Nanobody substitutions against an Algoriphagus DUF6933 protein

The binder covers a mostly helical surface of the target, a DUF6933 domain-containing protein from Algoriphagus, where aromatic and aliphatic side chains lie among polar ones, with loops alongside. The binder is a 120-residue nanobody, numbered sequentially along its chain. All structures and binding changes here are computed predictions, not observations.

Target sequence: MSTQIYVSKKLEKLIKNYITPSGSTENTGILGKWNATVFFTSGRKNWLLYNPKTHYSLILENLSAKDLPNIREMIAEELQLQLTVDGIDATQEQVNWLMDEINFLPTDADRSATAHINQLLYIIEFHQHPEYYKSLAELNFDLNDRIFSLDGSSRFTQLTKPKEQMKKILGVYLASSQDKPINPSQLN

Starting design: QVQLQESGGGLVQAGGSLRLSCAASGSLSGLLGIGWYRQAPGKQRELVAAITFDNYPLYANSVKGRFTISRDNAANTVYLQMNSLKPEDTAVYYCNVELFLGDDKIEDYWGQGTQVTVSS

Here is the predicted structure of the unmutated complex.
């Protein structure tokens, strides 16, 4: 299985030599695809990765061309760190397996994912103003701790957080990879 | 085209409360956020509060803890509950909608504004 990361046109221009040719089939891991873009703060390049299945966000700060040979490892390391911050117990080895064989692809033109990414960038840009500044690390936590509705309603049973959706999807996977019995309450 | 109609402004004594409403009509395809700006005489327009498409609230530090933004998704209406009002909150309050139109184009739409006056 491989991890498909669909990049925006802006990001594609920066990583042309790392783009997998189109025509690859998409047997993706349990997290499904990611969509990614580049954004700038204080003259520094940053990547925003977004997972449509969970709404989970991952920010890689201050990247340059010298980081590209190691970018796949950096993504997995940053994901492990962010999962730990969000109270999701996963070893680096488990995360390396989750994010195995990362492929960067041209945009899949997913309008829903693009709209969500632009909303996340709206929040990030708001907090770059000195009056209400937040660091990108603080924002990455806040973006995964925000409340959203699974179906667009305000019903209590539909309200959740990106980190809770990530926790839900990984709960079955991480339990199986630790050779623990599956709790019957976790099957649904 | 997006049309915005503000309401709920007026005169209130310091320490009082007001609730502003903004009803949006027209297409909100590509919505990034809906919010409130204010402009006092002789000052630049400043952000007060915004709520994203995904109902994430954003506040200027000057109003955090006193103002609450909320959205009625079914009615495309955004509310600003303003509590513990101060004379410094006196301004014209504008509703704003920001849309992503594709091809990196972002456009702002503005209402005509509603006056809020806080007397000491």

Each trial is compared with the baseline, the best design so far. Substitutions are always in the binder.

Trial 1. As for glutamate 98 to lysine with aspartate 104 to glycine, both in CDR3, the binder ends up with better predicted binding. Lys98 packs against target Tyr122, as the glutamate did, while Gly104 gives up a salt bridge to target Lys10 and makes no steady contact. A positive charge may suit the aromatic ring better, though this trial cannot separate the changes. Both enter the baseline.

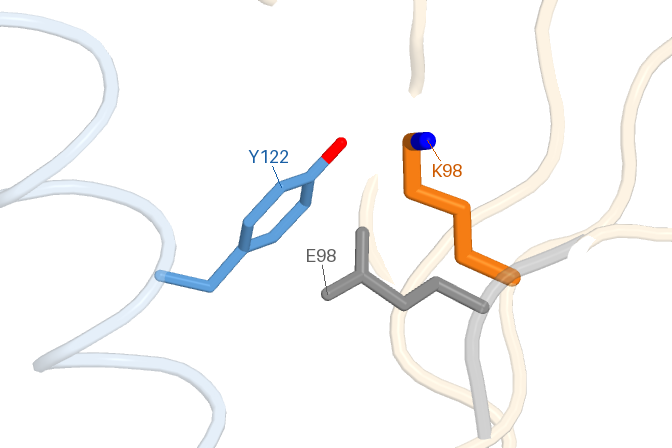
Glutamate 98 to lysine beside target Tyr122, with the old side chain gray, the new one orange and target residues blue. Dashes in these pictures mark polar contacts in a single prediction; the description keeps to bonds found in a majority of the models.

Trial 2. The reversal of lysine 98 to glutamate severely compromises predicted affinity. Lys98 rests on target Tyr122, whereas the variant has no reliable placement on the target. Since Gly104 is still present, the lysine clearly matters in this background, and it stays.

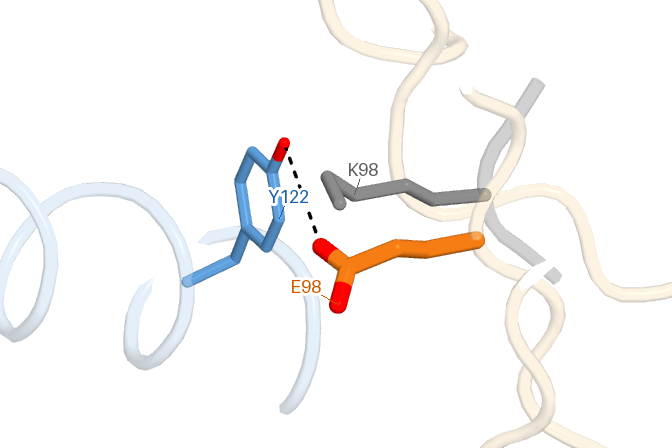
Lysine 98 to glutamate, shown with target Tyr122.

Trial 3. For predicted binding, glycine 30 to aspartate in CDR1 together with leucine 101 to serine in CDR3 is beneficial. Neither position touches the target steadily before or after, so the contacts do not explain the gain. Both are carried forward.

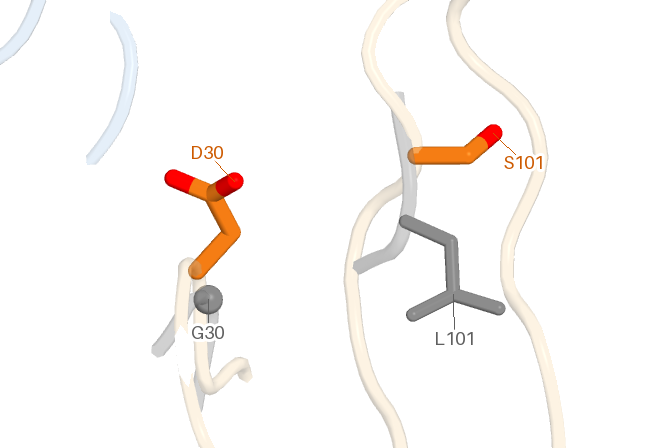
Glycine 30 to aspartate and leucine 101 to serine, with no target residue near enough to draw.

Trial 4. With leucine 58 to isoleucine in CDR2 and phenylalanine 100 to aspartate in CDR3, modelled binding is far weaker than for the baseline. Leu58 lies against target Tyr122, Ile123 and Phe126, and Phe100 against target Asn118. The variant cannot be placed with confidence. Branching nearer the backbone may fit the hydrophobic patch poorly, or trading a ring for a charge may cost packing. Neither is kept.

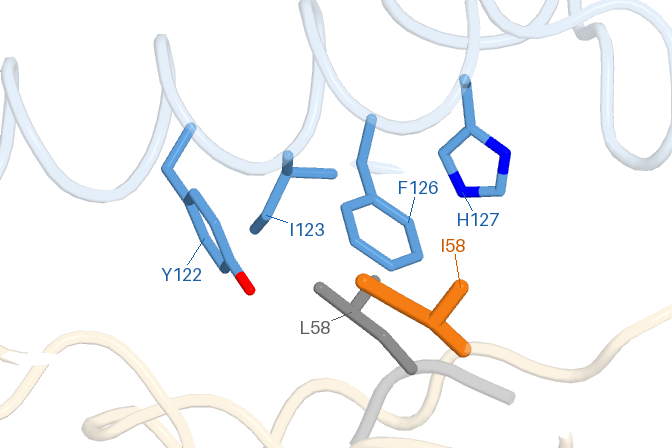
Leucine 58 to isoleucine among target Tyr122, Ile123, Phe126 and His127.

Trial 5. Bearing leucine 32 to phenylalanine in CDR1 and phenylalanine 53 to methionine in CDR2, the binder is predicted to bind much less strongly. Leu32 contacts target Asn118 and Tyr122, while Phe53 covers target Ala115, His116 and Gln119. No dependable pose remains. Crowding at 32 and loss of a flat ring at 53 are both possible causes, and the baseline stands.

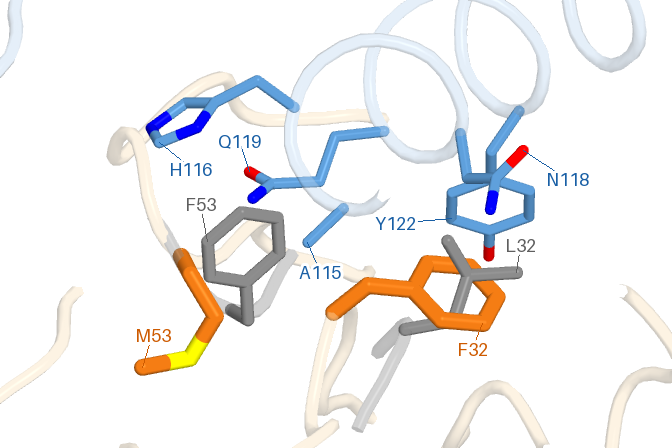
Leucine 32 to phenylalanine and phenylalanine 53 to methionine, with target Ala115, His116, Asn118, Gln119 and Tyr122.

Trial 6. As for threonine 52 to leucine in CDR2, the binder ends up far worse in predicted binding. Thr52 hydrogen-bonds to target Gln119 and packs against it, Tyr122 and Ile123. Leucine is larger and has no hydroxyl, which may explain why the variant finds no convincing pose. Threonine is retained.

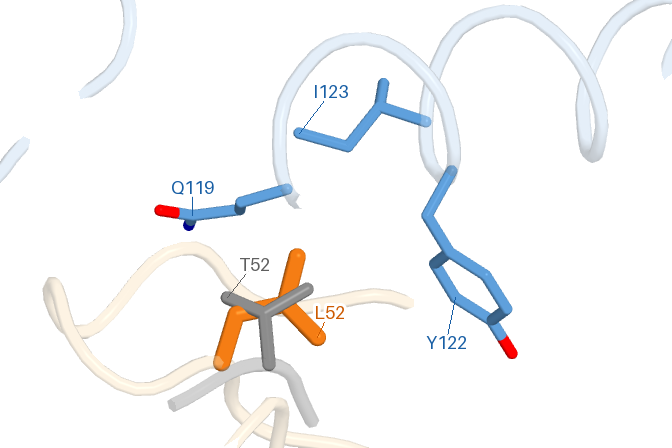
Threonine 52 to leucine near target Gln119, Tyr122 and Ile123.

Trial 7. The pairing of tyrosine 56 to phenylalanine in CDR2 with lysine 98 to phenylalanine sharply reduces predicted affinity. In the baseline, Tyr56 lies against target Ile123 and Arg146, and Lys98 against target Tyr122. The variant's position is uncertain. It loses a hydroxyl at one site and a positive charge at the other, and either could be responsible. Both are discarded.

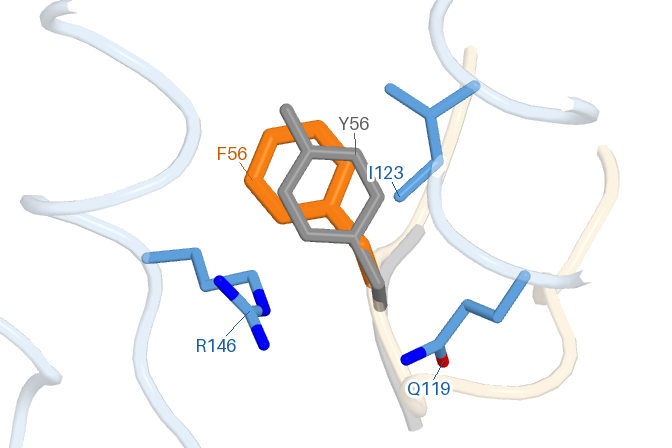
Tyrosine 56 to phenylalanine, laid onto the earlier design's pose, with target Gln119, Ile123 and Arg146.

Trial 8. For modelled binding, phenylalanine 53 to leucine is strongly detrimental. The ring spans target Ala115, His116 and Gln119, and with leucine the complex is no longer predicted reliably. Hydrophobicity alone seems insufficient on this partly polar stretch of helix, where a broad, flat side chain may fit best. Phe53 stays.

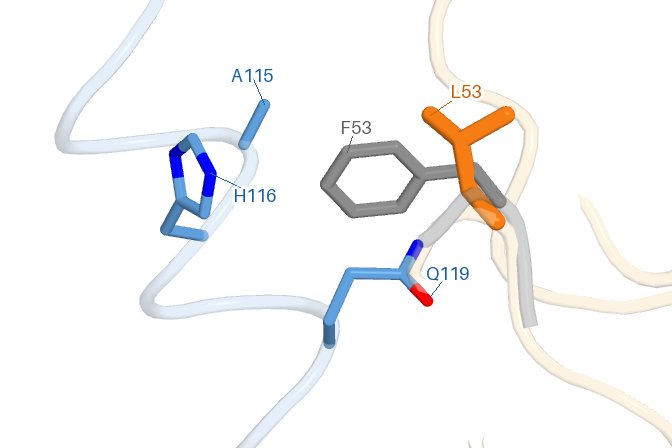
Phenylalanine 53 to leucine beside target Ala115, His116 and Gln119.

Trial 9. With lysine 98 to leucine in place, predicted binding falls far below the baseline's. The lysine's contact with target Tyr122 gives way to an unresolved pose. Neutral leucine fares poorly just as acidic glutamate does, suggesting that lysine offers more than the absence of a negative charge, perhaps a cation–π attraction to the ring. The baseline is unchanged.

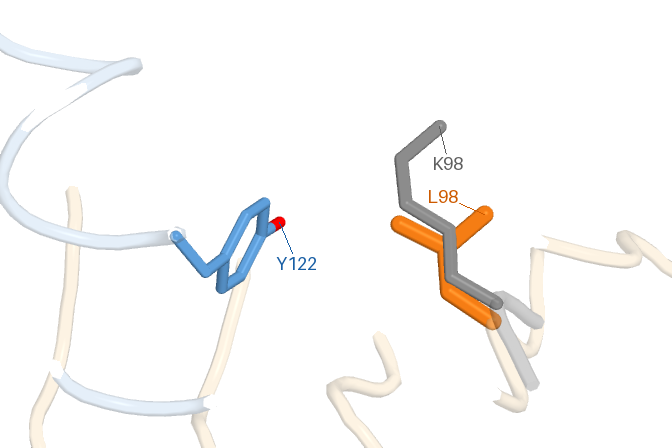
Lysine 98 to leucine next to target Tyr122.

Trial 10. Bearing phenylalanine 53 to leucine and phenylalanine 100 to tyrosine, the binder is expected to bind far less strongly. Leu53 keeps target Gln119 but loses Ala115 and His116, while Tyr100 meets target Asn118 as the phenylalanine did. Binder Thr52 loses its hydrogen bond and packing with Gln119. Elsewhere, binder Leu32 gains Gln119, and binder Asp54 forms a salt bridge to target Arg146 and touches Phe148. These gains apparently cannot offset the losses along the helix, and the pair is dropped.

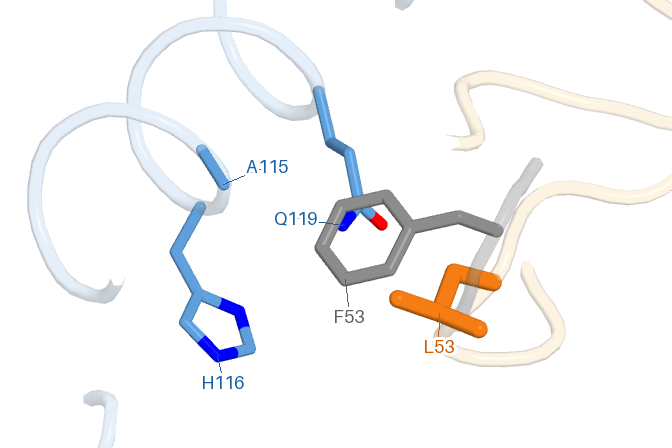
Phenylalanine 53 to leucine, with target Ala115, His116 and Gln119.

Trial 11. As for leucine 32 to phenylalanine with leucine 58 to glycine, the binder ends up with much poorer predicted binding. Both leucines touch target Tyr122, with Leu32 also reaching Asn118 and Leu58 reaching Ile123 and Phe126. The variant has no trustworthy placement. Glycine removes a hydrophobic side chain altogether and phenylalanine adds bulk, so the cause is ambiguous. Both leucines remain.

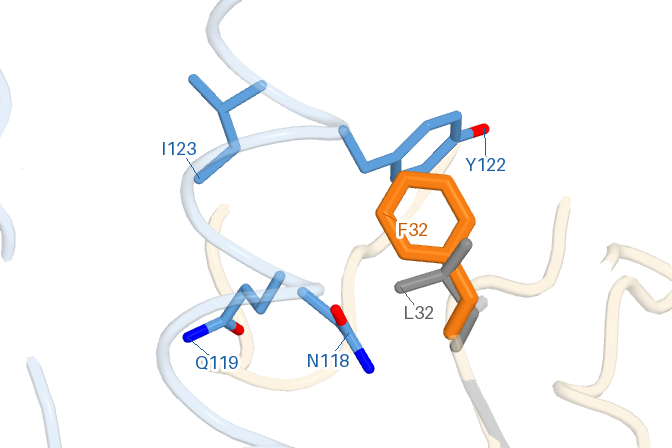
Leucine 32 to phenylalanine, laid onto the earlier design's pose, with target Asn118, Gln119, Tyr122 and Ile123.

Trial 12. The lysine 98 to glutamate substitution, now alongside Asp30 and Ser101, again cuts predicted affinity severely. Where lysine packs on target Tyr122, glutamate leaves the binder without a settled pose. The preference for lysine therefore holds in this background too, and it is kept.

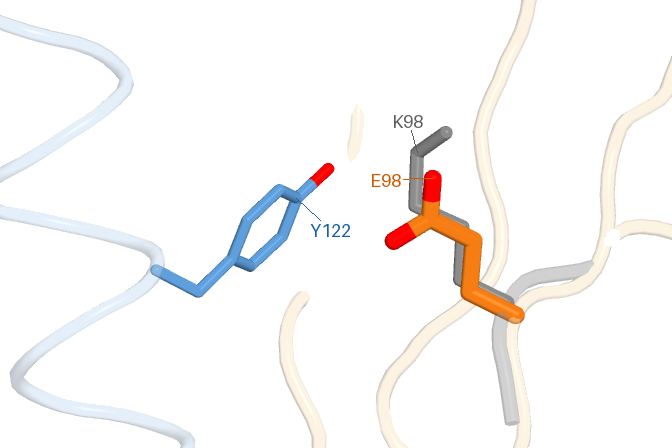
Lysine 98 to glutamate, laid onto the earlier design's pose, with target Tyr122.

Trial 13. For predicted binding, tyrosine 56 to methionine with lysine 98 to glutamine is highly detrimental. The original residues contact target Ile123 and Arg146, and target Tyr122, respectively, but the variant cannot be positioned reliably. Glutamine is polar yet uncharged, so the result fits a need for positive charge at 98, although losing the ring at 56 could also contribute. Neither is carried forward.

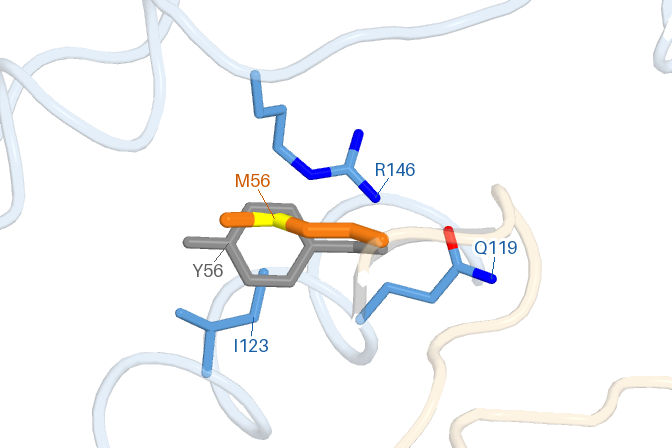
Tyrosine 56 to methionine near target Gln119, Ile123 and Arg146.

Trial 14. With leucine 32 to isoleucine in place, modelled binding is far stronger than for the baseline. Isoleucine keeps the leucine's contacts with target Asn118 and Tyr122. In addition, binder Ala50 now packs against Tyr122, and binder Phe100 reaches target Thr114. Shifting the branch point without adding volume may let the neighboring loops settle closer to the helix. Ile32 joins the baseline.

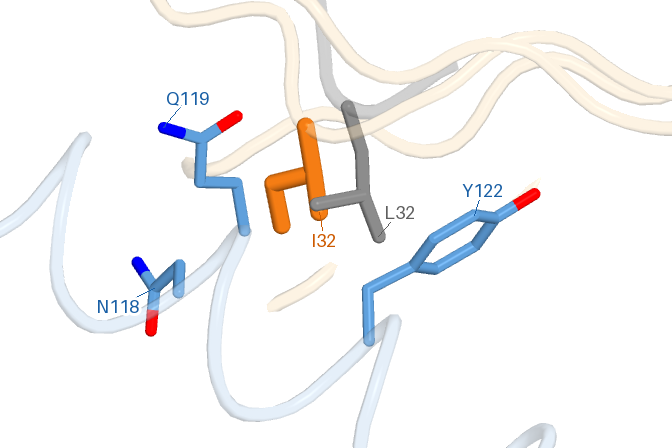
Leucine 32 to isoleucine beside target Asn118, Gln119 and Tyr122.

Trial 15. Bearing leucine 99 to lysine in CDR3, the binder is predicted to bind with about the same strength. Neither side chain makes steady contact with the target, which probably explains the tolerance for such different chemistry. The baseline keeps Leu99.

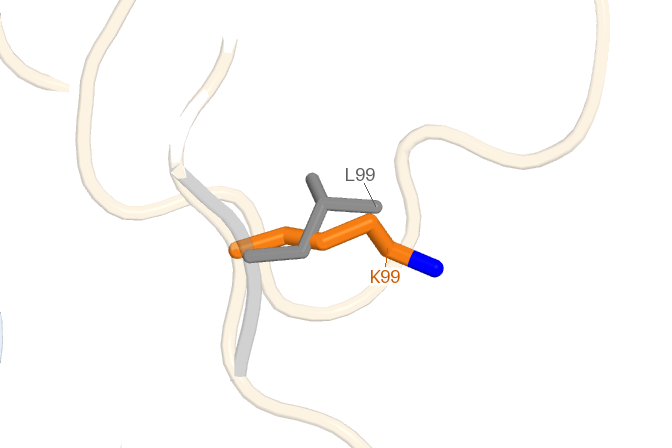
Leucine 99 to lysine, with no target residue near enough to draw.

Trial 16. As for phenylalanine 53 to alanine with tyrosine 59 to glutamate, both in CDR2, the binder ends up with worse predicted binding. Ala53 touches target Gln119 and makes a backbone hydrogen bond to it, but loses Ala115 and His116. Binder Thr52 again loses its hydrogen bond and packing with Gln119. Position 59 only grazes target Phe126 with either residue. The contacts point toward the missing ring, though the substitutions are not separated here. Neither is kept.

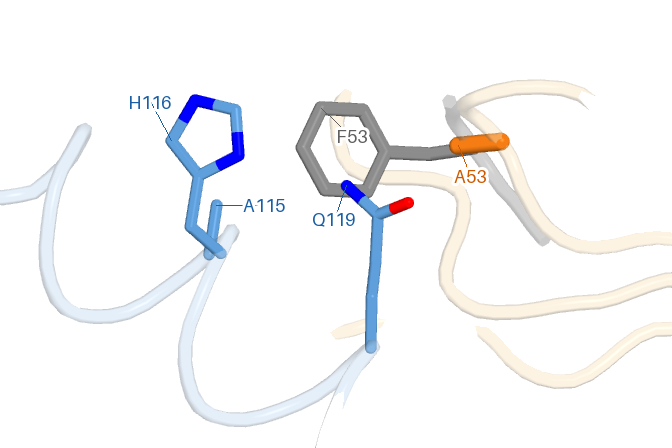
Phenylalanine 53 to alanine beside target Ala115, His116 and Gln119.

The best design overall comes from trial 14 and carries Asp30, Ile32, Lys98, Ser101 and Gly104. It is predicted to bind far better than the starting design, with a confidently modelled interface.

Final design: QVQLQESGGGLVQAGGSLRLSCAASGSLSDLIGIGWYRQAPGKQRELVAAITFDNYPLYANSVKGRFTISRDNAANTVYLQMNSLKPEDTAVYYCNVKLFSGDGKIEDYWGQGTQVTVSS

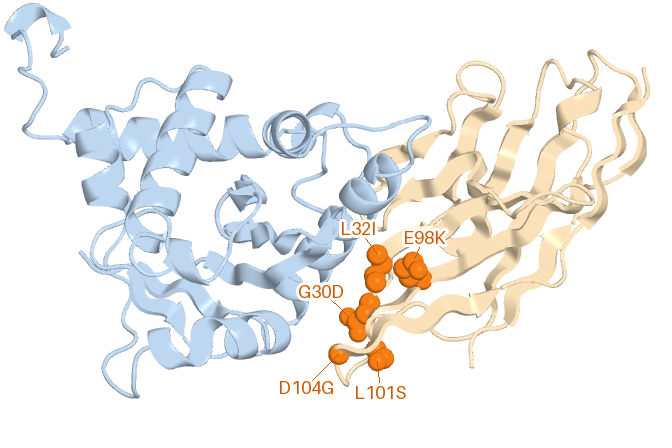
The whole final complex, with the target pale blue, the binder pale orange and side chains that differ from the start as orange spheres.

The predictions favor a binder that surrounds target Tyr122, here with Ile32, Ala50, Thr52, Leu58 and Lys98. Single substitutions give the clearest guidance: isoleucine over leucine at 32, a small hydroxyl-bearing residue at 52 to bond with target Gln119, an aromatic ring at 53 across target Ala115, His116 and Gln119, and a long, positively charged side chain at 98.

Leu58 on the target's hydrophobic patch, Tyr56 against target Ile123 and Arg146, and Phe100 against target Thr114 and Asn118 also look worth keeping, though they are changed only in pairs. At the edges of the final model, binder Asp30 forms a salt bridge with target Arg111, not seen when it was introduced, and framework Leu47, Ala60 and Asn61 meet target Phe126, Glu131 or Tyr132. Binder Glu46 sits near the like-charged target Glu131, a possible liability left untested.

The predictions argue against leucine at 52 or 53, glutamate or leucine at 98 and, less certainly, a bulky ring at 32. They also disfavor trading contacts on the helix for a salt bridge at its edge.